Q: The target is the surface composition regulator from Enterobacterales, possibly just one domain of it: MINFEKIILEYSEQYTDFAASTIAFMESQEKKIDADEISRRIPQEKRPFFNERLGHYRDIYRPQQ

The starting nanobody, numbered sequentially along its chain, is: QVQLQESGGGLVQAGGSLRLSCAASGTIFIIFIMGWYRQAPGKEREFVAAIFPHGGTFYADSVKGRFTISRDNAKNTVYLQMNSLKPEDTAVYYCAVEVLEDDVPYFGFYWGQGTQVTVSS

Predicted complex (target, then binder):
């Protein structure tokens, strides 16, 4: 499947940060999101960065009711 | 489901211009990447251009300086302005998107049906 793989490699930090922010936001809205499936699209060398950003955004988007 | 509707293709003389549009509709929560591929007869489908939600762009070397990609996030629409067209640009152009749909827990990838661009010499 063609899936923008070359572009993801070129802009990996921007893609990674946006993906992490989106996952955390979806979780805060109690929507189904598969963080593991999405993480497989992140370049391997950027996965530690992805995990750090995901933790960061999960802290930001914590439900505040 | 997501549907992609391309428009703007046609026949044009070399040196001319065309503007392609692609509107995405359906059960869309967010569109991450929007872009264009093309396929000439007997050739593999090749990347043309892509645009990220925040405006970062990427182009194939063969089209840099001649093609400009843009998007309107409010309309879920991507555009490809094609200038200085050459016969080598003749192909079916396919819109492509990476999207998160309502109630789908991962990103999906969708192609449009394609629009023919023919550049005569």
């Amino acid at each position: 499947m063609i899936n923008f793989e070359k572009i993801i490699l070129e802009y990996s930090e921007q893609y990674t940060d946006f993906a992490a922010s989106t996952i955390a936001f979806m979780e805060s809205q109690e929507k189904k999101i598969d963080a593991d499936e999405i993480s497989r699209r992140i370049p391997q060398e950027k996965r530690p960065f992805f995990n750090e950003r995901l933790g960061h955004y999960r802290d930001i988007y914590r439900p505040q009711q | 489901q997501v549907q992609l509707q391309e428009s703007g293709g046609g026949l044009v003389q070399a040196g001319g211009s065309l503007r392609l549009s692609c509107a995405a509709s359906g059960t869309i929560f967010i569109i991450f990447i929007m872009g264009w591929y093309r396929q000439a007869p007997g050739k593999e489908r090749e990347f043309v251009a892509a645009i990220f939600p925040h405006g970062g762009t990427f182009y194939a070397d063969s089209v840099k300086g001649r093609f400009t990609i843009s998007r309107d996030n409010a309309k879920n629409t991507v555009y490809l302005q094609m200038n200085s067209l050459k016969p080598e640009d003749t192909a079916v152009y396919y819109c492509a998107v990476e999207v998160l749909e309502d109630d789908v827990p991962y990103f999906g990838f969708y192609w449009g049906q394609g629009t023919q661009v023919t550049v005569s010499s």

A: Every structure and binding effect here is computed, and none is measured.

Q: What does Ile30Phe do in the binder's CDR1?

A: Predicted binding is essentially unchanged. Neither version settles into a reliable position on the target, so there are no contacts to compare. The starting sequence remains the baseline.

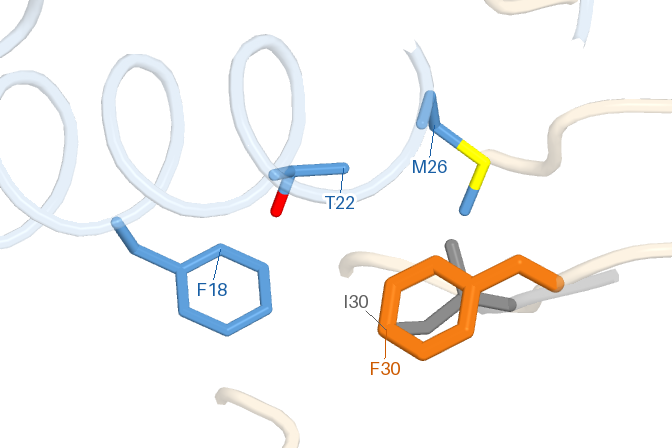
Ile30Phe is shown with target Phe18, Thr22 and Met26, with the old side chain gray, the new one orange and target residues blue. Dashes in these pictures mark polar contacts in a single prediction; the text goes by what most predictions agree on, which may be fewer bonds.

Q: And Phe107Leu, in CDR3?

A: The modelled interaction gets stronger. The nanobody now has a credible placement, with Leu107 against target Ile38. A smaller, branched hydrophobic side chain may fit there more easily than a ring. This becomes the baseline.

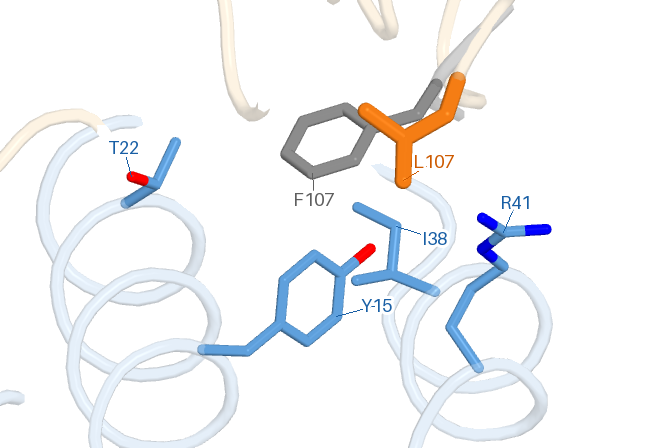
Phe107Leu is shown with target Tyr15, Thr22, Ile38 and Arg41.

Q: How does Ile33Leu/Phe109His fare?

A: It is a poorer predicted binder. In CDR1, binder Ile33 touches target Phe4, Ile8 and Tyr15, while leucine misses Ile8. In CDR3, His109 trades contact with target Asn3 and Phe4 for a hydrogen bond to Arg41, and framework Tyr37 gains one to the target's Asn3 backbone. Lost hydrophobic packing may outweigh those bonds, but neither swap is isolated.

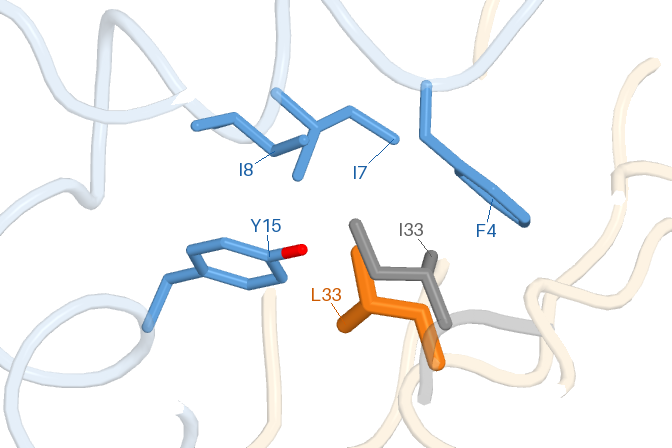
Ile33Leu is shown with target Phe4, Ile7, Ile8 and Tyr15.

Q: What about Pro53Phe in CDR2 with Glu98Tyr/Leu100Ser/Pro105Arg in CDR3?

A: Predicted binding is greatly reduced, and no dependable complex emerges. In the baseline, Glu98 lies against target Phe4 and Tyr15, hydrogen-bonds to Tyr15 and forms a salt bridge with Arg41. Pro53 meets target Phe18, Leu100 meets target Met26 and Ile33, and Pro105 meets target Lys32 and Ile33. Losing a charge pair and several nonpolar contacts together could explain the drop.

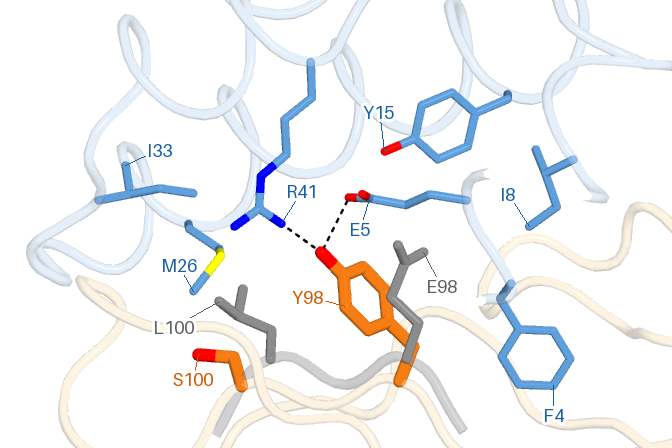
Glu98Tyr/Leu100Ser is shown with target Phe4, Glu5, Ile8, Tyr15, Met26, Ile33 and Arg41.

Q: What happens with Pro105Thr alone?

A: It is inferior by the score, though the contacts do not show why. Threonine still touches target Lys32 and Ile33, keeps the backbone-to-backbone hydrogen bond with Asp34 and even adds packing against that residue. Proline's rigid ring may help hold the loop in shape.

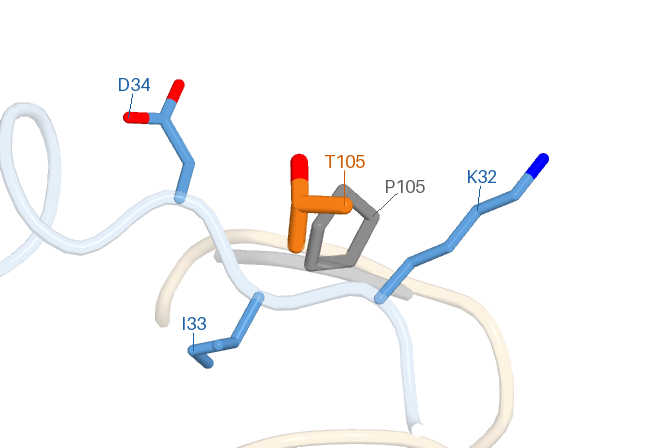
Pro105Thr is shown with target Lys32, Ile33 and Asp34.

Q: And Glu98Tyr/Leu107Glu?

A: The modelled interaction gets much weaker, and the placement becomes uncertain. Tyrosine cannot supply Glu98's salt bridge to target Arg41, and Glu107 puts a charge where leucine met the hydrophobic target Ile38. Either could be costly.

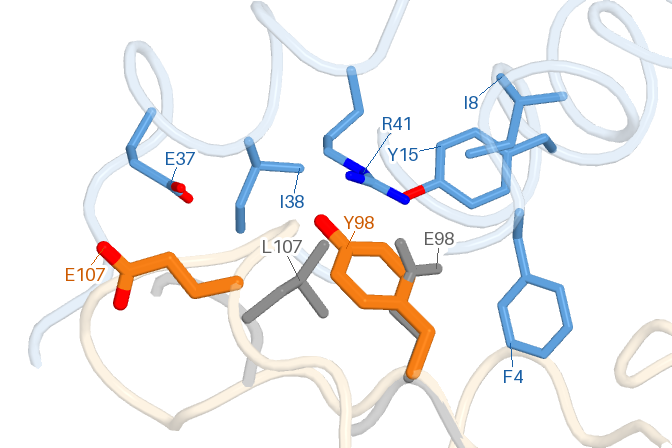
Glu98Tyr/Leu107Glu, laid onto the earlier design's pose, is shown with target Phe4, Ile8, Tyr15, Glu37, Ile38 and Arg41.

Q: What does Glu98Ile do by itself?

A: Predicted binding falls sharply, leaving no trustworthy arrangement. Isoleucine is nonpolar, so it can neither hydrogen-bond to target Tyr15 nor pair with Arg41. This single swap suggests that the glutamate's polar interactions anchor the interface.

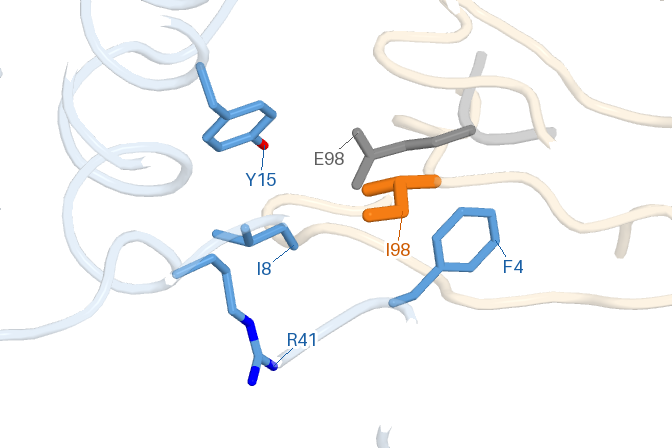
Glu98Ile is shown with target Phe4, Ile8, Tyr15 and Arg41.

Q: Back in CDR1, how does Phe32Leu do?

A: It is a poorer predicted binder, with no clear docking position. Phe32 spans target Tyr15, Phe18, Ala19 and Thr22 along a helix. Leucine is also hydrophobic, but probably lacks the broad, flat face that suits this patch.

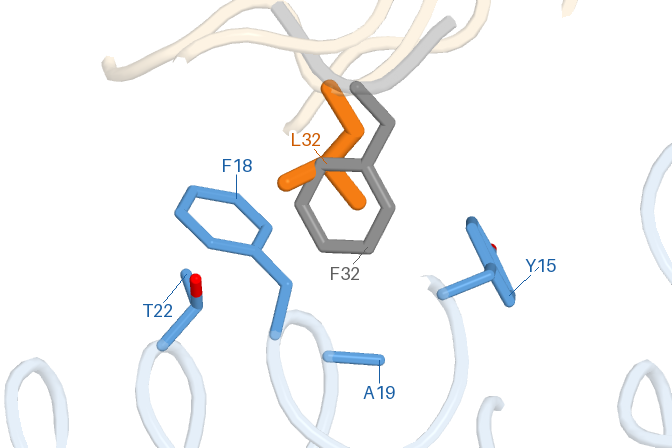
Phe32Leu is shown with target Tyr15, Phe18, Ala19 and Thr22.

Q: What comes of Phe58Leu in CDR2 with Val104Ser/Tyr106Gly/Phe109Asp in CDR3?

A: Predicted binding is greatly improved, making this the baseline. Asp109 gives up the ring's contacts with target Asn3 and Phe4, touches Ile2 and forms a second salt bridge to Arg41. Binder Glu98 now also rests against that arginine, Leu107 hydrogen-bonds to it through the backbone, and Tyr37 bonds to the target's Asn3 backbone.

Leu58 meets target Lys6 and Ile7, where phenylalanine met Ile7, Glu10 and Tyr11. Ser104 grazes target Lys32 and Ile33, where valine had no lasting contact. Gly106 only brushes target Glu37 and Ile38, where tyrosine leaned on Glu37, and Pro105 loses target Lys32. The richer network around Arg41 is a plausible cause, but the credit belongs to the four swaps together.

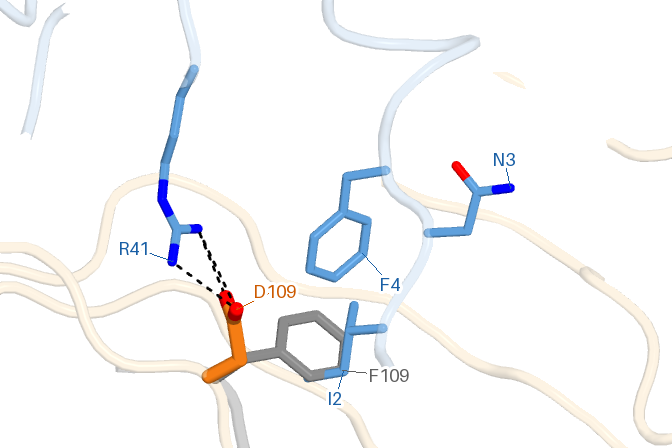
Phe109Asp is shown with target Ile2, Asn3, Phe4 and Arg41.

Q: What about Ile33Met in CDR1 with Ala50Phe/Pro53Glu/Thr57Met in CDR2?

A: It is far inferior by the score, and the nanobody shifts on the target. Binder Met33 keeps none of isoleucine's contacts with target Phe4, Ile7, Ile8 and Tyr15. Position 50 moves from target Phe4 and Ile7 to Ile8 and Tyr15, and position 53 from Phe18 to Phe25 and Met26. Met57 lacks the backbone hydrogen bond to target Tyr11. Perhaps a ring in place of alanine pushes the surfaces out of register.

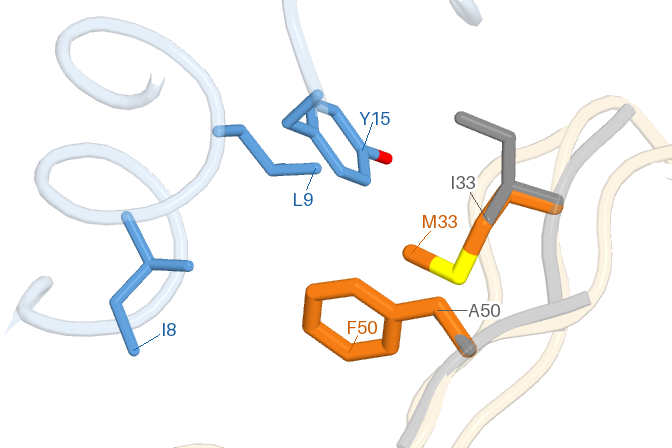
Ile33Met/Ala50Phe is shown with target Ile8, Leu9 and Tyr15, with the old binder laid onto the new pose.

Q: And Ile51Val/Phe52Tyr/Thr57Tyr in CDR2 with Ser104Lys in CDR3?

A: Predicted binding is about the same, so the baseline stays. Phe52 touches target Ile7, Tyr11 and Tyr15, whereas Tyr52 meets Gln14, Tyr15 and Phe18 and hydrogen-bonds to the Gln14 backbone. Tyr57 keeps the bond to target Tyr11, which uses the binder's backbone and so need not depend on threonine. Val51 and Lys104 hardly reach the target, which may explain why they are tolerated.

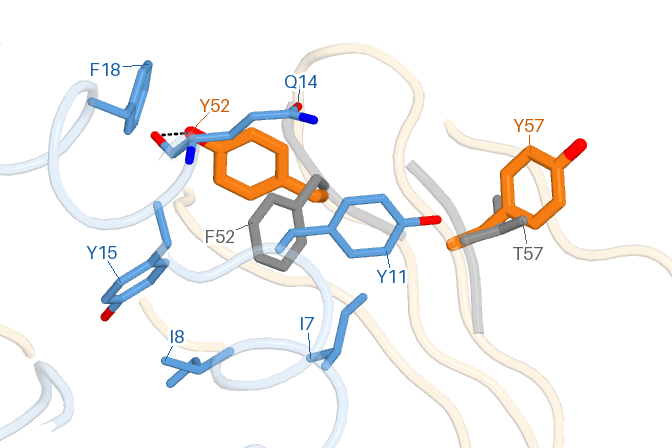
Phe52Tyr/Thr57Tyr is shown with target Ile7, Ile8, Tyr11, Gln14, Tyr15 and Phe18.

Q: How does Glu98Asp/Pro105Leu/Leu107Tyr/Tyr110Ala, all in CDR3, turn out?

A: The modelled interaction gets far weaker, with no convincing fit. Asp98 keeps the charge but may be too short to reach both target Tyr15 and Arg41. The design also removes the proline beside target Ile33 and restores a ring where leucine meets target Ile38. Tyr110 had no persistent contact to lose. The individual costs cannot be separated.

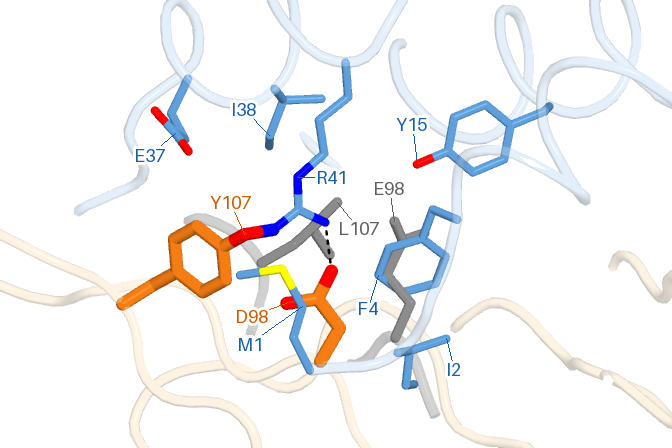
Glu98Asp/Leu107Tyr is shown with target Met1, Ile2, Phe4, Tyr15, Glu37, Ile38 and Arg41.

Q: What of Val97Pro/Gly106His in the same loop?

A: This is a much poorer predicted binder, and its position is unresolved. Val97 only skims target Phe4, and Gly106 skims Glu37 and Ile38, so lost contacts explain little. Proline may distort the strand leading to binder Glu98, or the loop may now need glycine's flexibility.

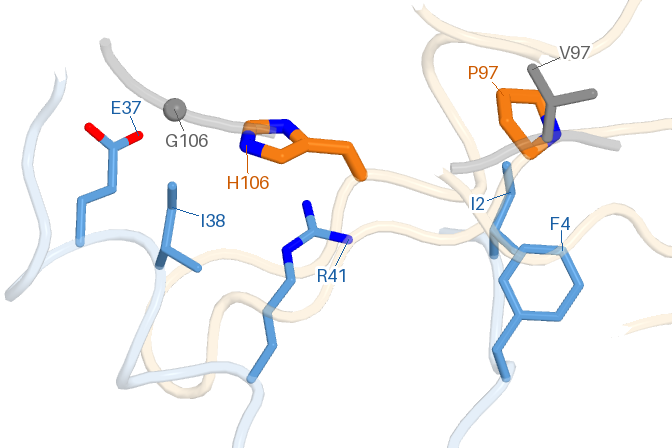
Val97Pro/Gly106His, laid onto the earlier design's pose, is shown with target Ile2, Phe4, Glu37, Ile38 and Arg41.

Q: And Phe32Tyr/Leu58Asn?

A: Predicted binding is heavily reduced, and the complex is no longer well defined. Tyr32 brings a hydroxyl to the largely nonpolar patch around target Phe18 and Ala19, while Asn58 replaces a hydrophobic contact with target Lys6 and Ile7. Burying either polar group without a partner could be costly.

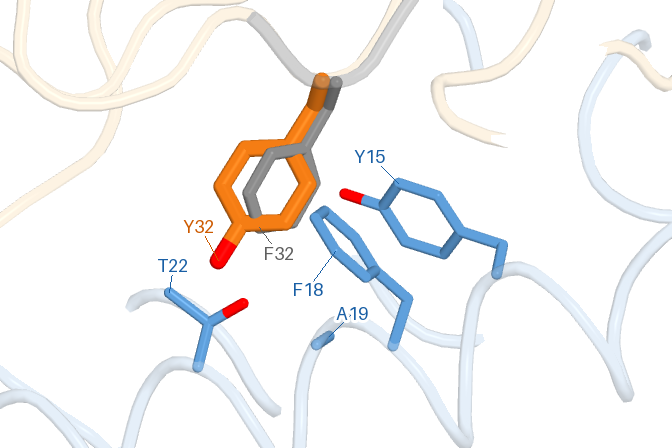
Phe32Tyr is shown with target Tyr15, Phe18, Ala19 and Thr22.

Q: What does Ile30Ala/Leu100Tyr do?

A: By the score it is far inferior. Ala30 loses isoleucine's contact with target Phe18. Tyr100 keeps target Ile33, exchanges Met26 for Ile38 and hydrogen-bonds to the Asp34 backbone, while binder Leu107 loses its backbone bond to target Arg41. The new bond apparently does not repay those losses.

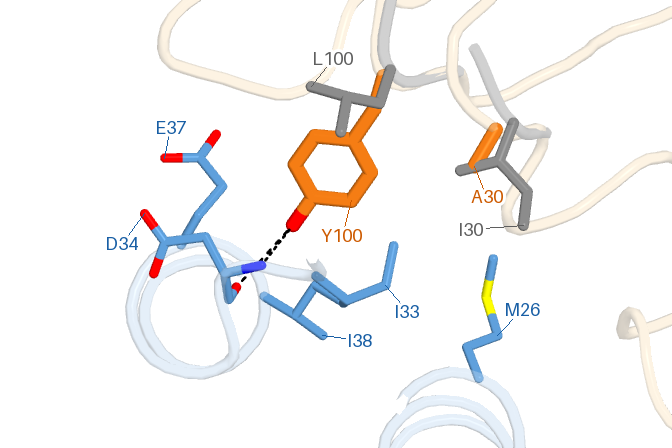
Ile30Ala/Leu100Tyr is shown with target Met26, Ile33, Asp34, Glu37 and Ile38, with the old binder laid onto the new pose.

Q: How about Phe32Tyr/Phe52Pro?

A: The modelled interaction weakens greatly, and no binding mode stands out. Pro52 removes the ring that meets target Ile7, Tyr11 and Tyr15, and may bend CDR2. Tyr32 again puts a hydroxyl by the patch around target Phe18, though a second swap again obscures its share.

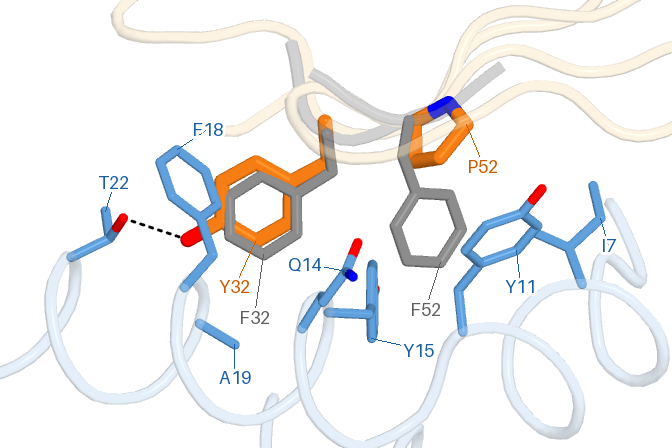
Phe32Tyr/Phe52Pro is shown with target Ile7, Tyr11, Gln14, Tyr15, Phe18, Ala19 and Thr22.

Q: And Pro53Leu/Gly56Asn in CDR2?

A: It is a better predicted binder and becomes the baseline. Leu53 keeps proline's contact with target Phe18. Where glycine only grazed target Tyr11, Asn56 lies against it and hydrogen-bonds to Gln14. Binder Phe52 moves from target Ile7 and Tyr11 toward Gln14 and Phe18. The pair seems to seat CDR2 better along the helix.

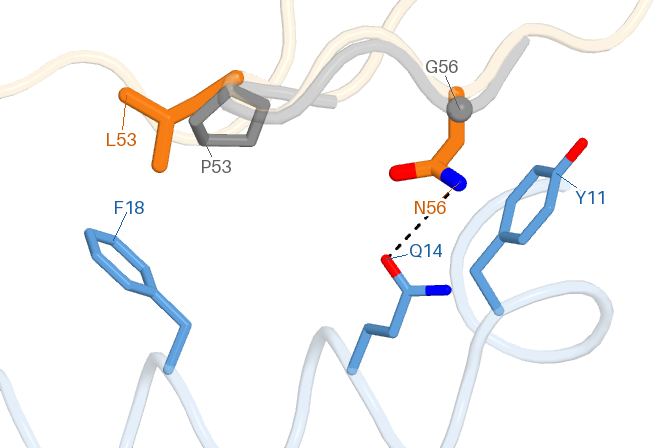
Pro53Leu/Gly56Asn is shown with target Tyr11, Gln14 and Phe18.

Q: Which design is best overall?

A: That last one, which has a confidently modelled interface and is far superior to the start by the score. It carries Pro53Leu/Gly56Asn/Phe58Leu/Val104Ser/Tyr106Gly/Phe107Leu/Phe109Asp.

Its sequence is: QVQLQESGGGLVQAGGSLRLSCAASGTIFIIFIMGWYRQAPGKEREFVAAIFLHGNTLYADSVKGRFTISRDNAKNTVYLQMNSLKPEDTAVYYCAVEVLEDDSPGLGDYWGQGTQVTVSS

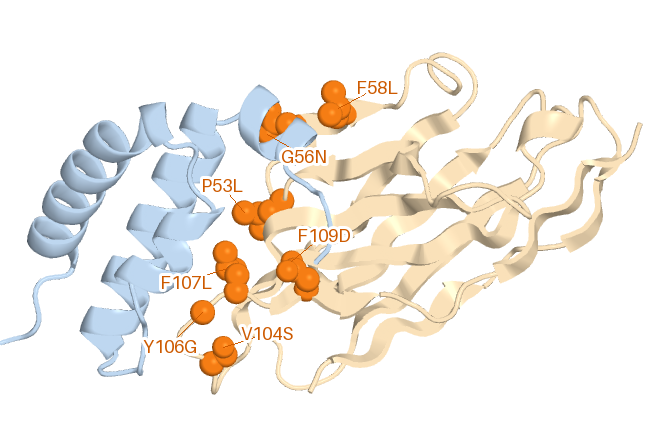
The whole final complex is shown with the target pale blue, the binder pale orange and side chains that differ from the start as orange spheres.

Q: What does this target want from a binder?

A: The predictions favor acidic side chains around target Arg41, surrounded by well-fitted hydrophobic contacts. Binder Glu98 links target Arg41 and Tyr15, Asp109 adds a second salt bridge, and Leu107 covers target Ile38. Single swaps support glutamate at binder position 98, leucine at 107, phenylalanine at 32 and proline at 105.

With less direct evidence, they favor binder Ile33 and a small Ala50 against target Phe4 and Ile7, an aromatic ring at 52 by target Tyr15 and Phe18, Leu53 and Asn56 along the same helix, and Leu100 against target Met26 and Ile33. Binder positions 51, 57 and 104 appear tolerant.

They disfavor losing Glu98, shrinking Phe32 and, judging from combined swaps, adding polar groups at binder positions 32 and 58, bulk at 50 and 100, or proline at 52 and 97. An extra hydrogen bond does not seem worth disturbing the packing around it.